Interviewer: What is the target, and where is its site?

Designer: It is a DUF4262 domain-containing protein from Frankia, possibly just one domain of it. The site covers a strand and nearby helices and loops. All structures and binding changes here are computational predictions, not observations.

Interviewer: The target sequence is: METELQFDGHRRHTAWIRDTIHRHGWAVQAVLAEPDTGEPDHAYTIGLTALHHPELLIAGLHPHDAAALLNQLATRIRAGDPPPADTTLDDLAPPRRHHLLTLDAAASDELLLHANALYQHPDGPPVAALQIIWSDPTGRLPWEAGCTGDATHQPLAGPPPDPPHRTTGDRPHP

The starting minibinder, of 63 residues, is: MEEEKEGIIVAISKRGRYVLAIGNMLFILPNPKEEARKMLREAEERGDEEVARAFRFLLEFIE

Predicted structure:
Amino acid sequence: METELQFDGHRRHTAWIRDTIHRHGWAVQAVLAEPDTGEPDHAYTIGLTALHHPELLIAGLHPHDAAALLNQLATRIRAGDPPPADTTLDDLAPPRRHHLLTLDAAASDELLLHANALYQHPDGPPVAALQIIWSDPTGRLPWEAGCTGDATHQPLAGPPPDPPHRTTGDRPHP
Amino acid sequence: MEEEKEGIIVAISKRGRYVLAIGNMLFILPNPKEEARKMLREAEERGDEEVARAFRFLLEFIE
């Protein structure tokens, strides 16, 4: 006979998050998408706001790989070596490159539900967050020509560093 | 709340989703059998025994 757990959703979940932040420094929450929505999985940190740093989010990557990258970068941030927002990292998980994209406030509100529940002031903006954008295996980011595979399907929850290049022949005419 | 070696927590949220907590990671699963089998298979292929053991536990719990 299986043991049934009576889960007081908000109280136990919130208590677990707070305890994990206390013990470890941050929690990682991986949200697997509903199968028939076409939405990607996503994962994010909860607790970096208390360290005066944006939370981190990854979308479209396998949840286990996402959690590993989130923990790796969060560890660097706690150690006092935060990479700047809107930069590309070559050293997080070579040979792939990773870009720290600033999330739109609407995307933060939609995607980082439990981080906002913990840290957002009632009349304040959603928590600040950076999306870790992952490249294809050859190091090409989604907005770069020739990016292939699963990296092309990850959603961008903020503006890319350069506008996507539409064509090679697109030149201004006087 | 966390048990180090046996700190696997399984629960059903108010919205009917399964929640699995391992270390500092929390997974929210909308279709626990199908997703748990996928996660287990992938963890075994990677040789990630910690994750594989957690999803084997979840699958036994929800069968």

This parent sequence has no reliable pose on the target, so no contacts can be assigned. After Phe61Val, in the binder's third helix, does it bind more or less avidly?

Designer: Apparently neither; predicted binding is about the same. Val61 makes no lasting contact with the target, and the parent sequence stays.

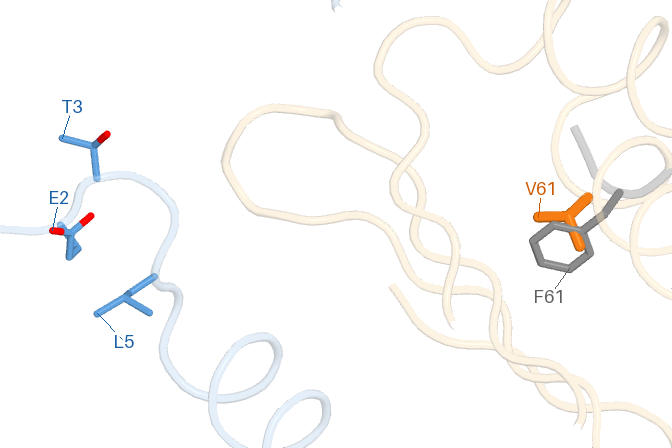
Phe61Val near target Glu2, Thr3 and Leu5, with the old side chain gray, the new one orange and target residues blue. Throughout, dashed lines are the polar contacts of just the one model drawn; the description keeps to bonds found in a majority of the models.

Interviewer: Met25Arg puts a charge in the third strand of that same unplaced binder. Should it bind worse?

Designer: Yes, it is predicted to be worse. Neither version has a trustworthy pose, so contacts cannot explain why.

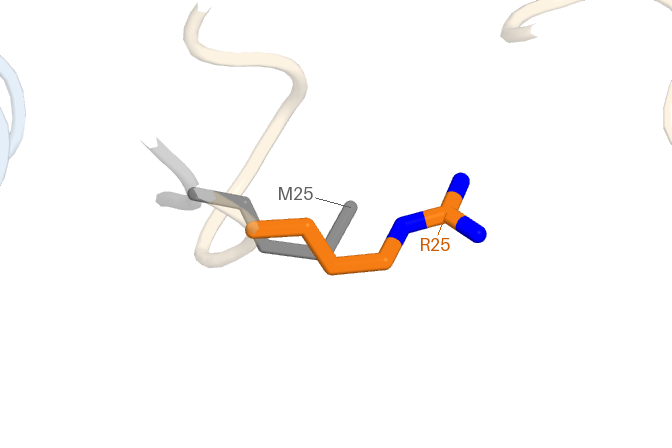
Met25Arg, with the parent laid onto the variant's pose and no target residue close enough to draw.

Interviewer: Leu26Ala shrinks the next residue of that strand. Where does it stand relative to the parent sequence?

Designer: Far ahead in the predictions, and it is carried forward. The binder now has a defined pose, with Ala26 against target Trp16 and its backbone hydrogen-bonded to the backbones of target Val28 and Ala30. A small side chain probably lets the two strands come close enough to pair.

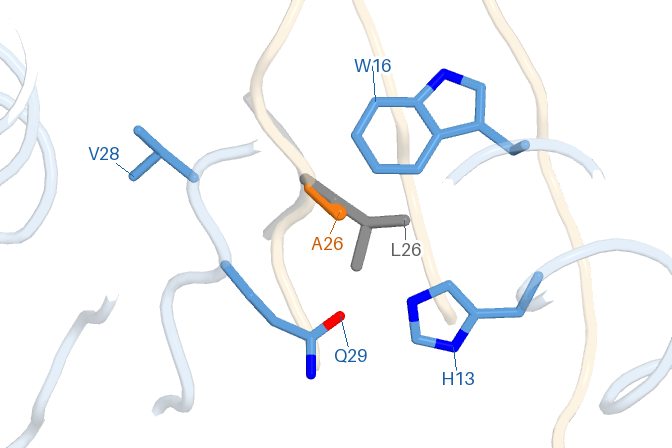
Leu26Ala with target His13, Trp16, Val28 and Gln29.

Interviewer: Further along the strand, binder Leu29 rests on target Leu32. Does Leu29Tyr leave the target bound more firmly?

Designer: No, less firmly, as modelled. Tyr29 still meets Leu32, and binder Asn24 gains a hydrogen bond to the backbone of target Trp26, but binder Ile9 and Lys14 lose target Trp16 and Gln6, respectively. The larger ring may shift the binder.

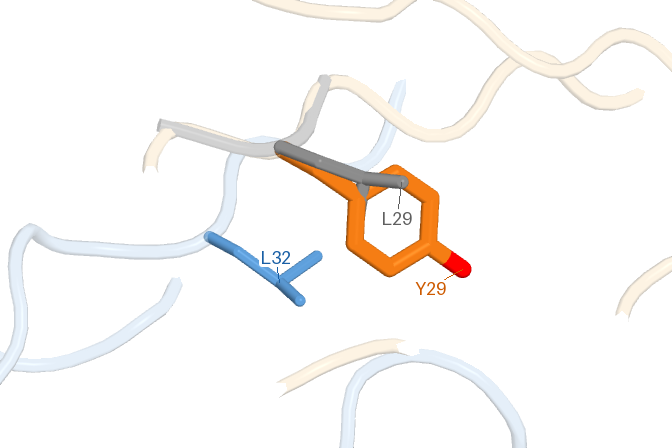
Leu29Tyr with target Leu32.

Interviewer: Ile12, in the binder's first strand, only grazes target Gly9. Is Ile12Ser expected to enhance or reduce affinity?

Designer: It is expected to do neither, so Ile12 stays. Serine brushes target Gln6 and Gly9, while binder Lys14 loses Gln6 and binder Met39 loses target His62. So marginal a side chain probably contributes little.

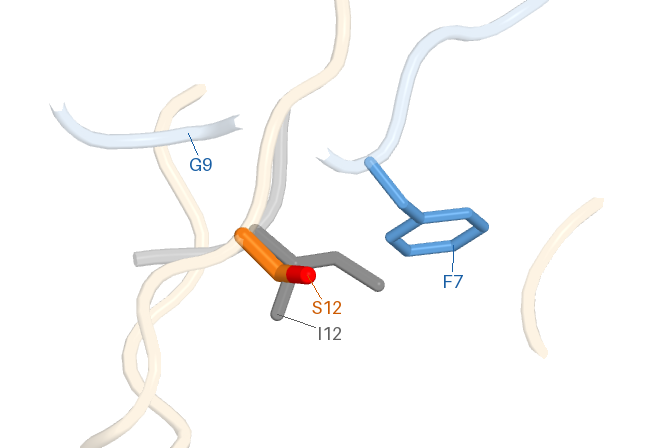
Ile12Ser with target Phe7 and Gly9.

Interviewer: After Leu29His, which replaces the leucine lying against target Leu32, is binding more or less avid?

Designer: Far less avid, the prediction suggests, with no dependable pose. Histidine is more polar and may be a poor partner for the target's leucine.

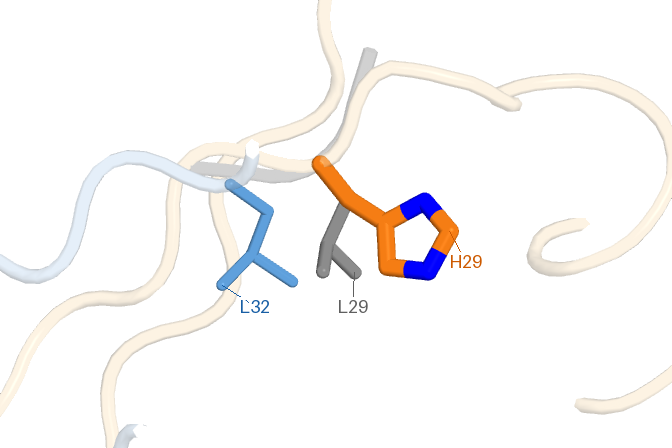
Leu29His with target Leu32.

Interviewer: Met39, in the binder's second helix, lies against target Leu32, His62 and Pro63. Should Met39Ser bind worse than the parent sequence?

Designer: Yes, computed binding is worse. Ser39 keeps no steady contact, and binder Lys14 loses target Gln6, although binder Ile12 gains target Leu5. Serine seems too short to reach the patch that methionine covers.

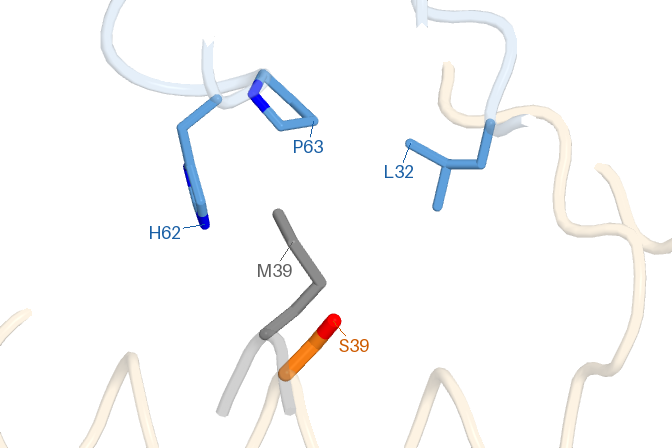
Met39Ser with target Leu32, His62 and Pro63.

Interviewer: Leu29Glu puts an acid where the binder's leucine meets target Leu32. Where does that variant stand?

Designer: Far behind the parent sequence in predicted binding, and it cannot be placed with confidence. Burying a charge against a hydrocarbon side chain is probably costly.

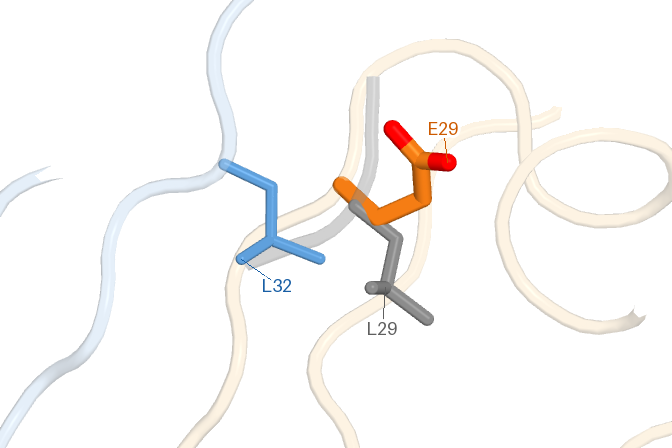
Leu29Glu with target Leu32.

Interviewer: Arg53, in the binder's third helix, has no consistent target contact. Does Arg53Lys hold the target more firmly?

Designer: No, about as firmly in the model, so Arg53 stays. Lysine finds no partner either, and binder Lys14 loses target Gln6. Keeping the same charge away from the interface presumably changes little.

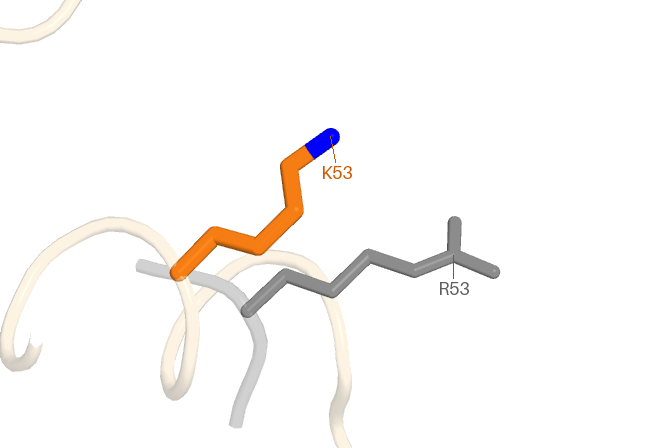
Arg53Lys, with no target residue close enough to draw.

Interviewer: Ser13, in the binder's first strand, also lacks a steady contact. Is Ser13Leu expected to enhance or reduce affinity?

Designer: It is expected to enhance it, and it joins Leu26Ala in the parent sequence. Leu13 settles against target His10, and binder Lys14 now touches that histidine and hydrogen-bonds to it through its own backbone. The larger nonpolar side chain likely gives the ring a surface to lean on.

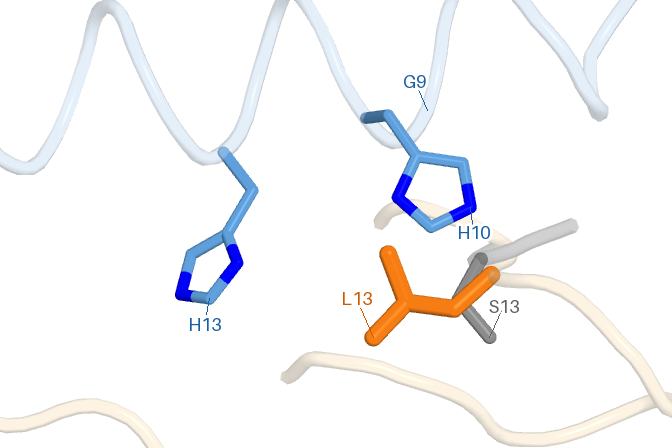
Ser13Leu with target Gly9, His10 and His13.

Interviewer: Asn24, in a binder loop, touches target His24, pairs backbones with target Val28 and hydrogen-bonds to target Asn71. After Asn24Leu, is binding more or less avid?

Designer: Far less avid, by prediction, and the pose becomes uncertain. Leucine's side chain cannot form hydrogen bonds, and it may also suit the loop's shape poorly.

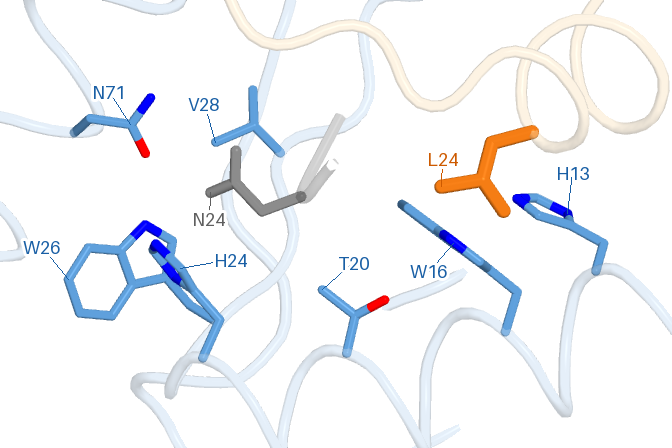
Asn24Leu laid onto the parent's pose, with target residues including His24, Trp26, Val28 and Asn71.

Interviewer: In the current parent sequence, binder Met25 nestles against target Val28, Pro63 and Ala67. Should Met25Pro bind worse?

Designer: Yes, far worse in the model, with no reliable pose. Proline removes the long nonpolar side chain and constrains the backbone, so it probably disrupts both the packing and the strand.

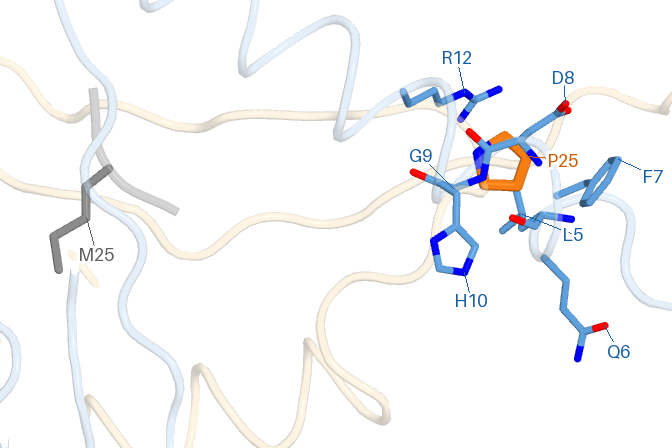
Met25Pro laid onto the parent's pose, with target residues including Leu5, Gln6, Gly9 and His10.

Interviewer: Val19, in the binder's second strand, contacts target His13. Where does Val19Lys stand?

Designer: Level with the parent sequence in predicted binding, so it is not kept. Lys19 still meets His13. Binder Ile9, Ala11 and Leu13 lose contacts with a target helix, while binder Asn24, Arg46 and Val51 gain contacts with target Trp26, His62 and His64, respectively. These changes may cancel out.

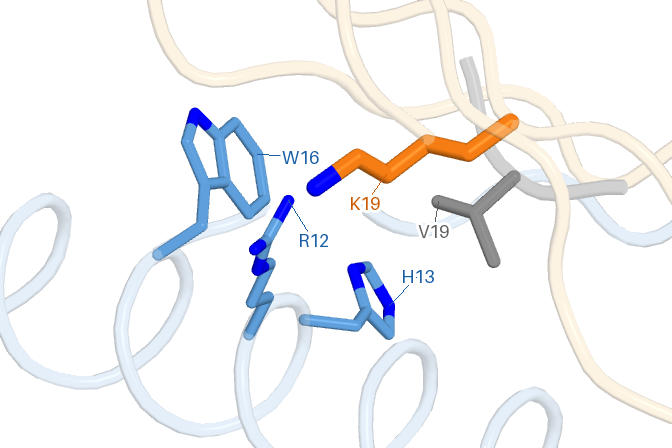
Val19Lys with target Arg12, His13 and Trp16.

Interviewer: Binder Met39 now sits against target His62 and Pro63. Does Met39Asp leave the target bound more firmly?

Designer: No, far less firmly, as computed. Asp39 only skims target Leu32 and His62. Binder Lys14 loses its hydrogen bond to target His10 and binder Arg46 leaves target His64, though binder Ile28 gains target His13. As with serine, reach is probably lacking, and a charge near nonpolar residues may add to the cost.

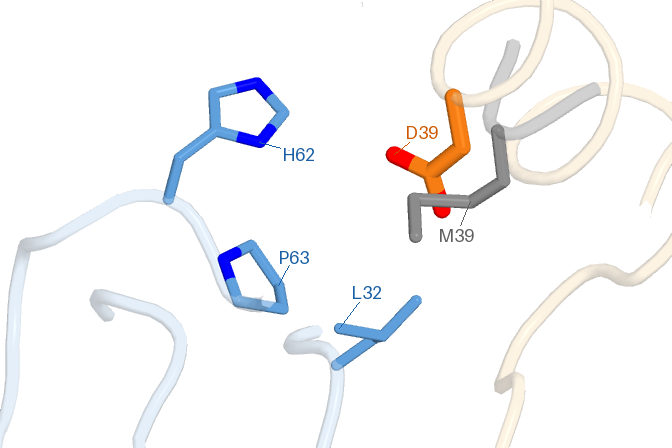
Met39Asp with target Leu32, His62 and Pro63.

Interviewer: Phe27, in the binder's third strand, rests on target Ala30 and Pro63. Is Phe27Val expected to enhance or reduce affinity?

Designer: It is expected to reduce it. Val27 touches target Ala30 and Leu32 but misses Pro63. The binder's first strand also rearranges its contacts, with gains at Val10 and Ile12 and losses at Ile9 and Lys14. Valine may fill the space less well than the ring does.

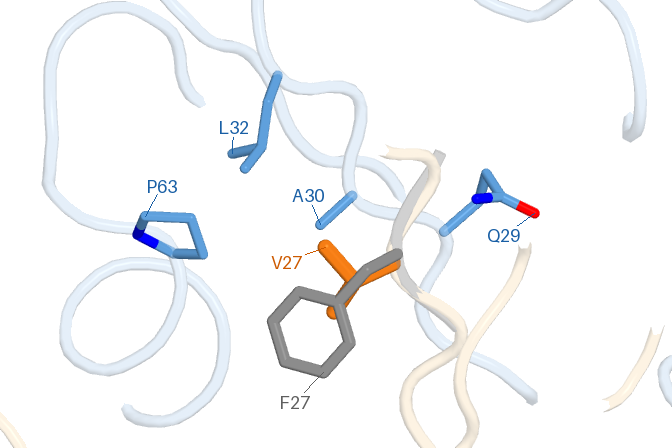
Phe27Val with target Gln29, Ala30, Leu32 and Pro63.

Interviewer: After Phe27Met, which swaps that same ring for a flexible chain, is binding more or less avid?

Designer: Less avid, it seems from the prediction. Yet Met27 reaches target Ala30, Leu32 and Pro63, and binder Ala26, Ile28 and Arg46 gain interactions, so contacts do not explain the result. The ring's flat, rigid shape may matter.

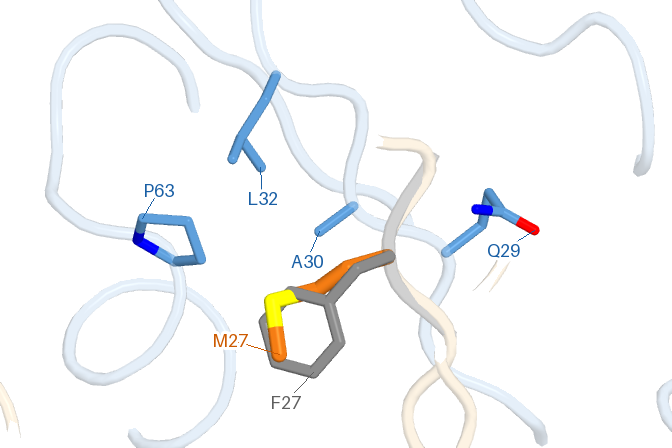
Phe27Met with target Gln29, Ala30, Leu32 and Pro63.

Interviewer: Lys14, in the binder's first strand, touches target His10 and makes a backbone hydrogen bond to it. Should Lys14Arg bind worse?

Designer: No, it is predicted to be about the same, and Lys14 stays. Arginine preserves both interactions, plausibly because it is also long and the bond uses the backbone. Elsewhere, binder Glu35 loses touch with target Leu32.

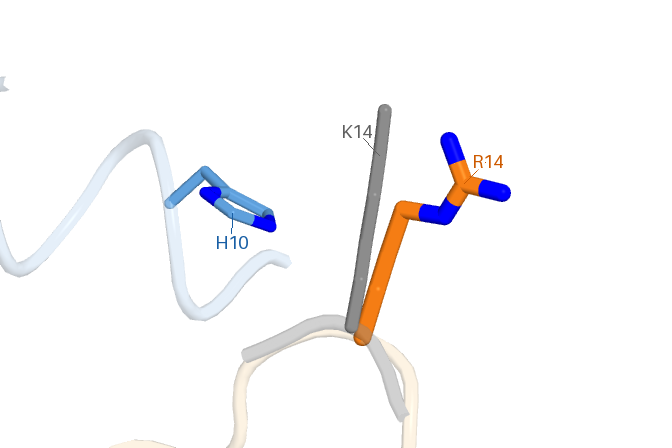
Lys14Arg with target His10.

Interviewer: In the parent sequence, Glu35 of the second helix lies against target Leu32. Where does Glu35Gln stand?

Designer: Far ahead in predicted binding, and it is carried forward. Gln35 keeps Leu32 and adds a hydrogen bond to the backbone of target Ala33. Its amide can donate a hydrogen bond, which charged glutamate cannot, and a neutral group probably sits better beside leucine. The gain comes even though binder Leu13 and Lys14 lose their contacts with target His10.

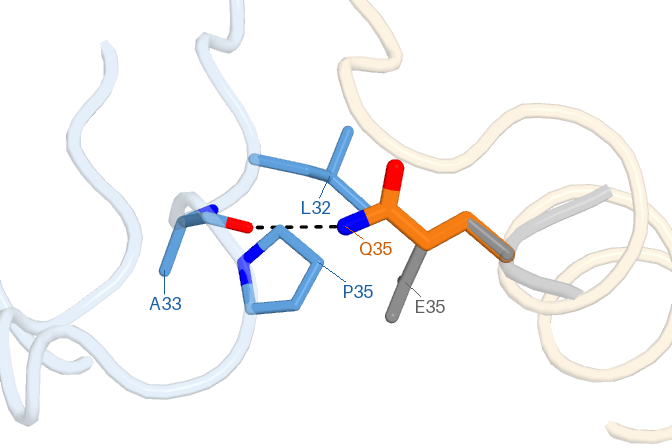
Glu35Gln with target Leu32, Ala33 and Pro35.

Interviewer: Binder Asn24 still touches target His24 and hydrogen-bonds to target Val28 and Asn71. Does Asn24Tyr hold the target more firmly?

Designer: No, far less firmly in the prediction, and no credible pose remains. Taken with the leucine variant, this suggests that the loop needs asparagine's compact, polar side chain.

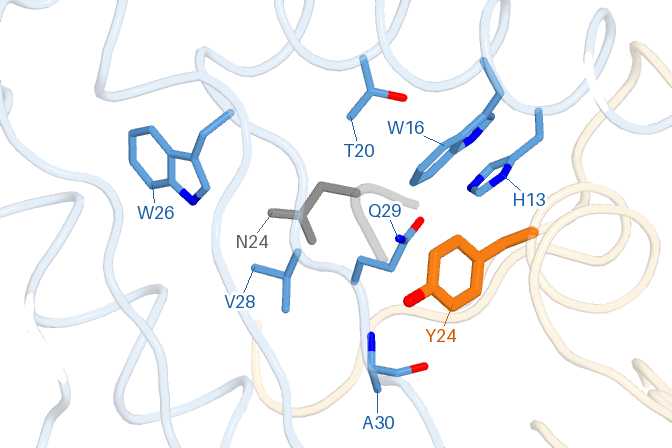
Asn24Tyr laid onto the parent's pose, with target residues including Trp16, Thr20, Trp26 and Val28.

Interviewer: Which design comes out best overall?

Designer: The one combining Ser13Leu, Leu26Ala and Glu35Gln, which is predicted to bind far better than the start and has a confidently modelled interface. Its sequence is: MEEEKEGIIVAILKRGRYVLAIGNMAFILPNPKEQARKMLREAEERGDEEVARAFRFLLEFIE

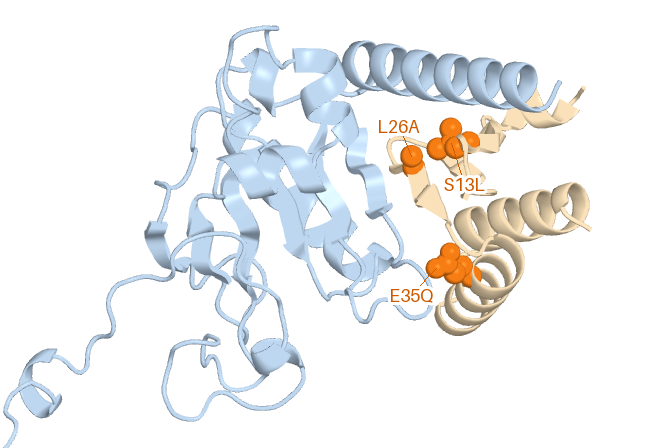
The whole final complex, with the target pale blue, the binder pale orange and the side chains that differ from the start as orange spheres.

Interviewer: What does this target want from a binder?

Designer: The predictions favor strand pairing, with the backbones of binder Asn24, Ala26 and Ile28 bonded along target Val28, Ala30 and Leu32. On the binder, they favor asparagine at 24, a small side chain at 26 beside target Trp16, and nonpolar packing from Met25, Phe27 and Leu29.

In the binder's second helix, they favor a neutral amide at 35 to reach the backbone of target Ala33, and a long nonpolar side chain at 39 to cover target Leu32, His62 and Pro63. Leucine at binder position 13 helps when introduced, although its contact does not persist. Positions 12, 14, 19, 53 and 61 each tolerate the one mutation tried.

The predictions argue against bulky replacements at binder position 24, proline or arginine at 25, leucine at 26, losing the ring at 27, polar or aromatic replacements at 29, an acid at 35, and short polar or acidic side chains at 39.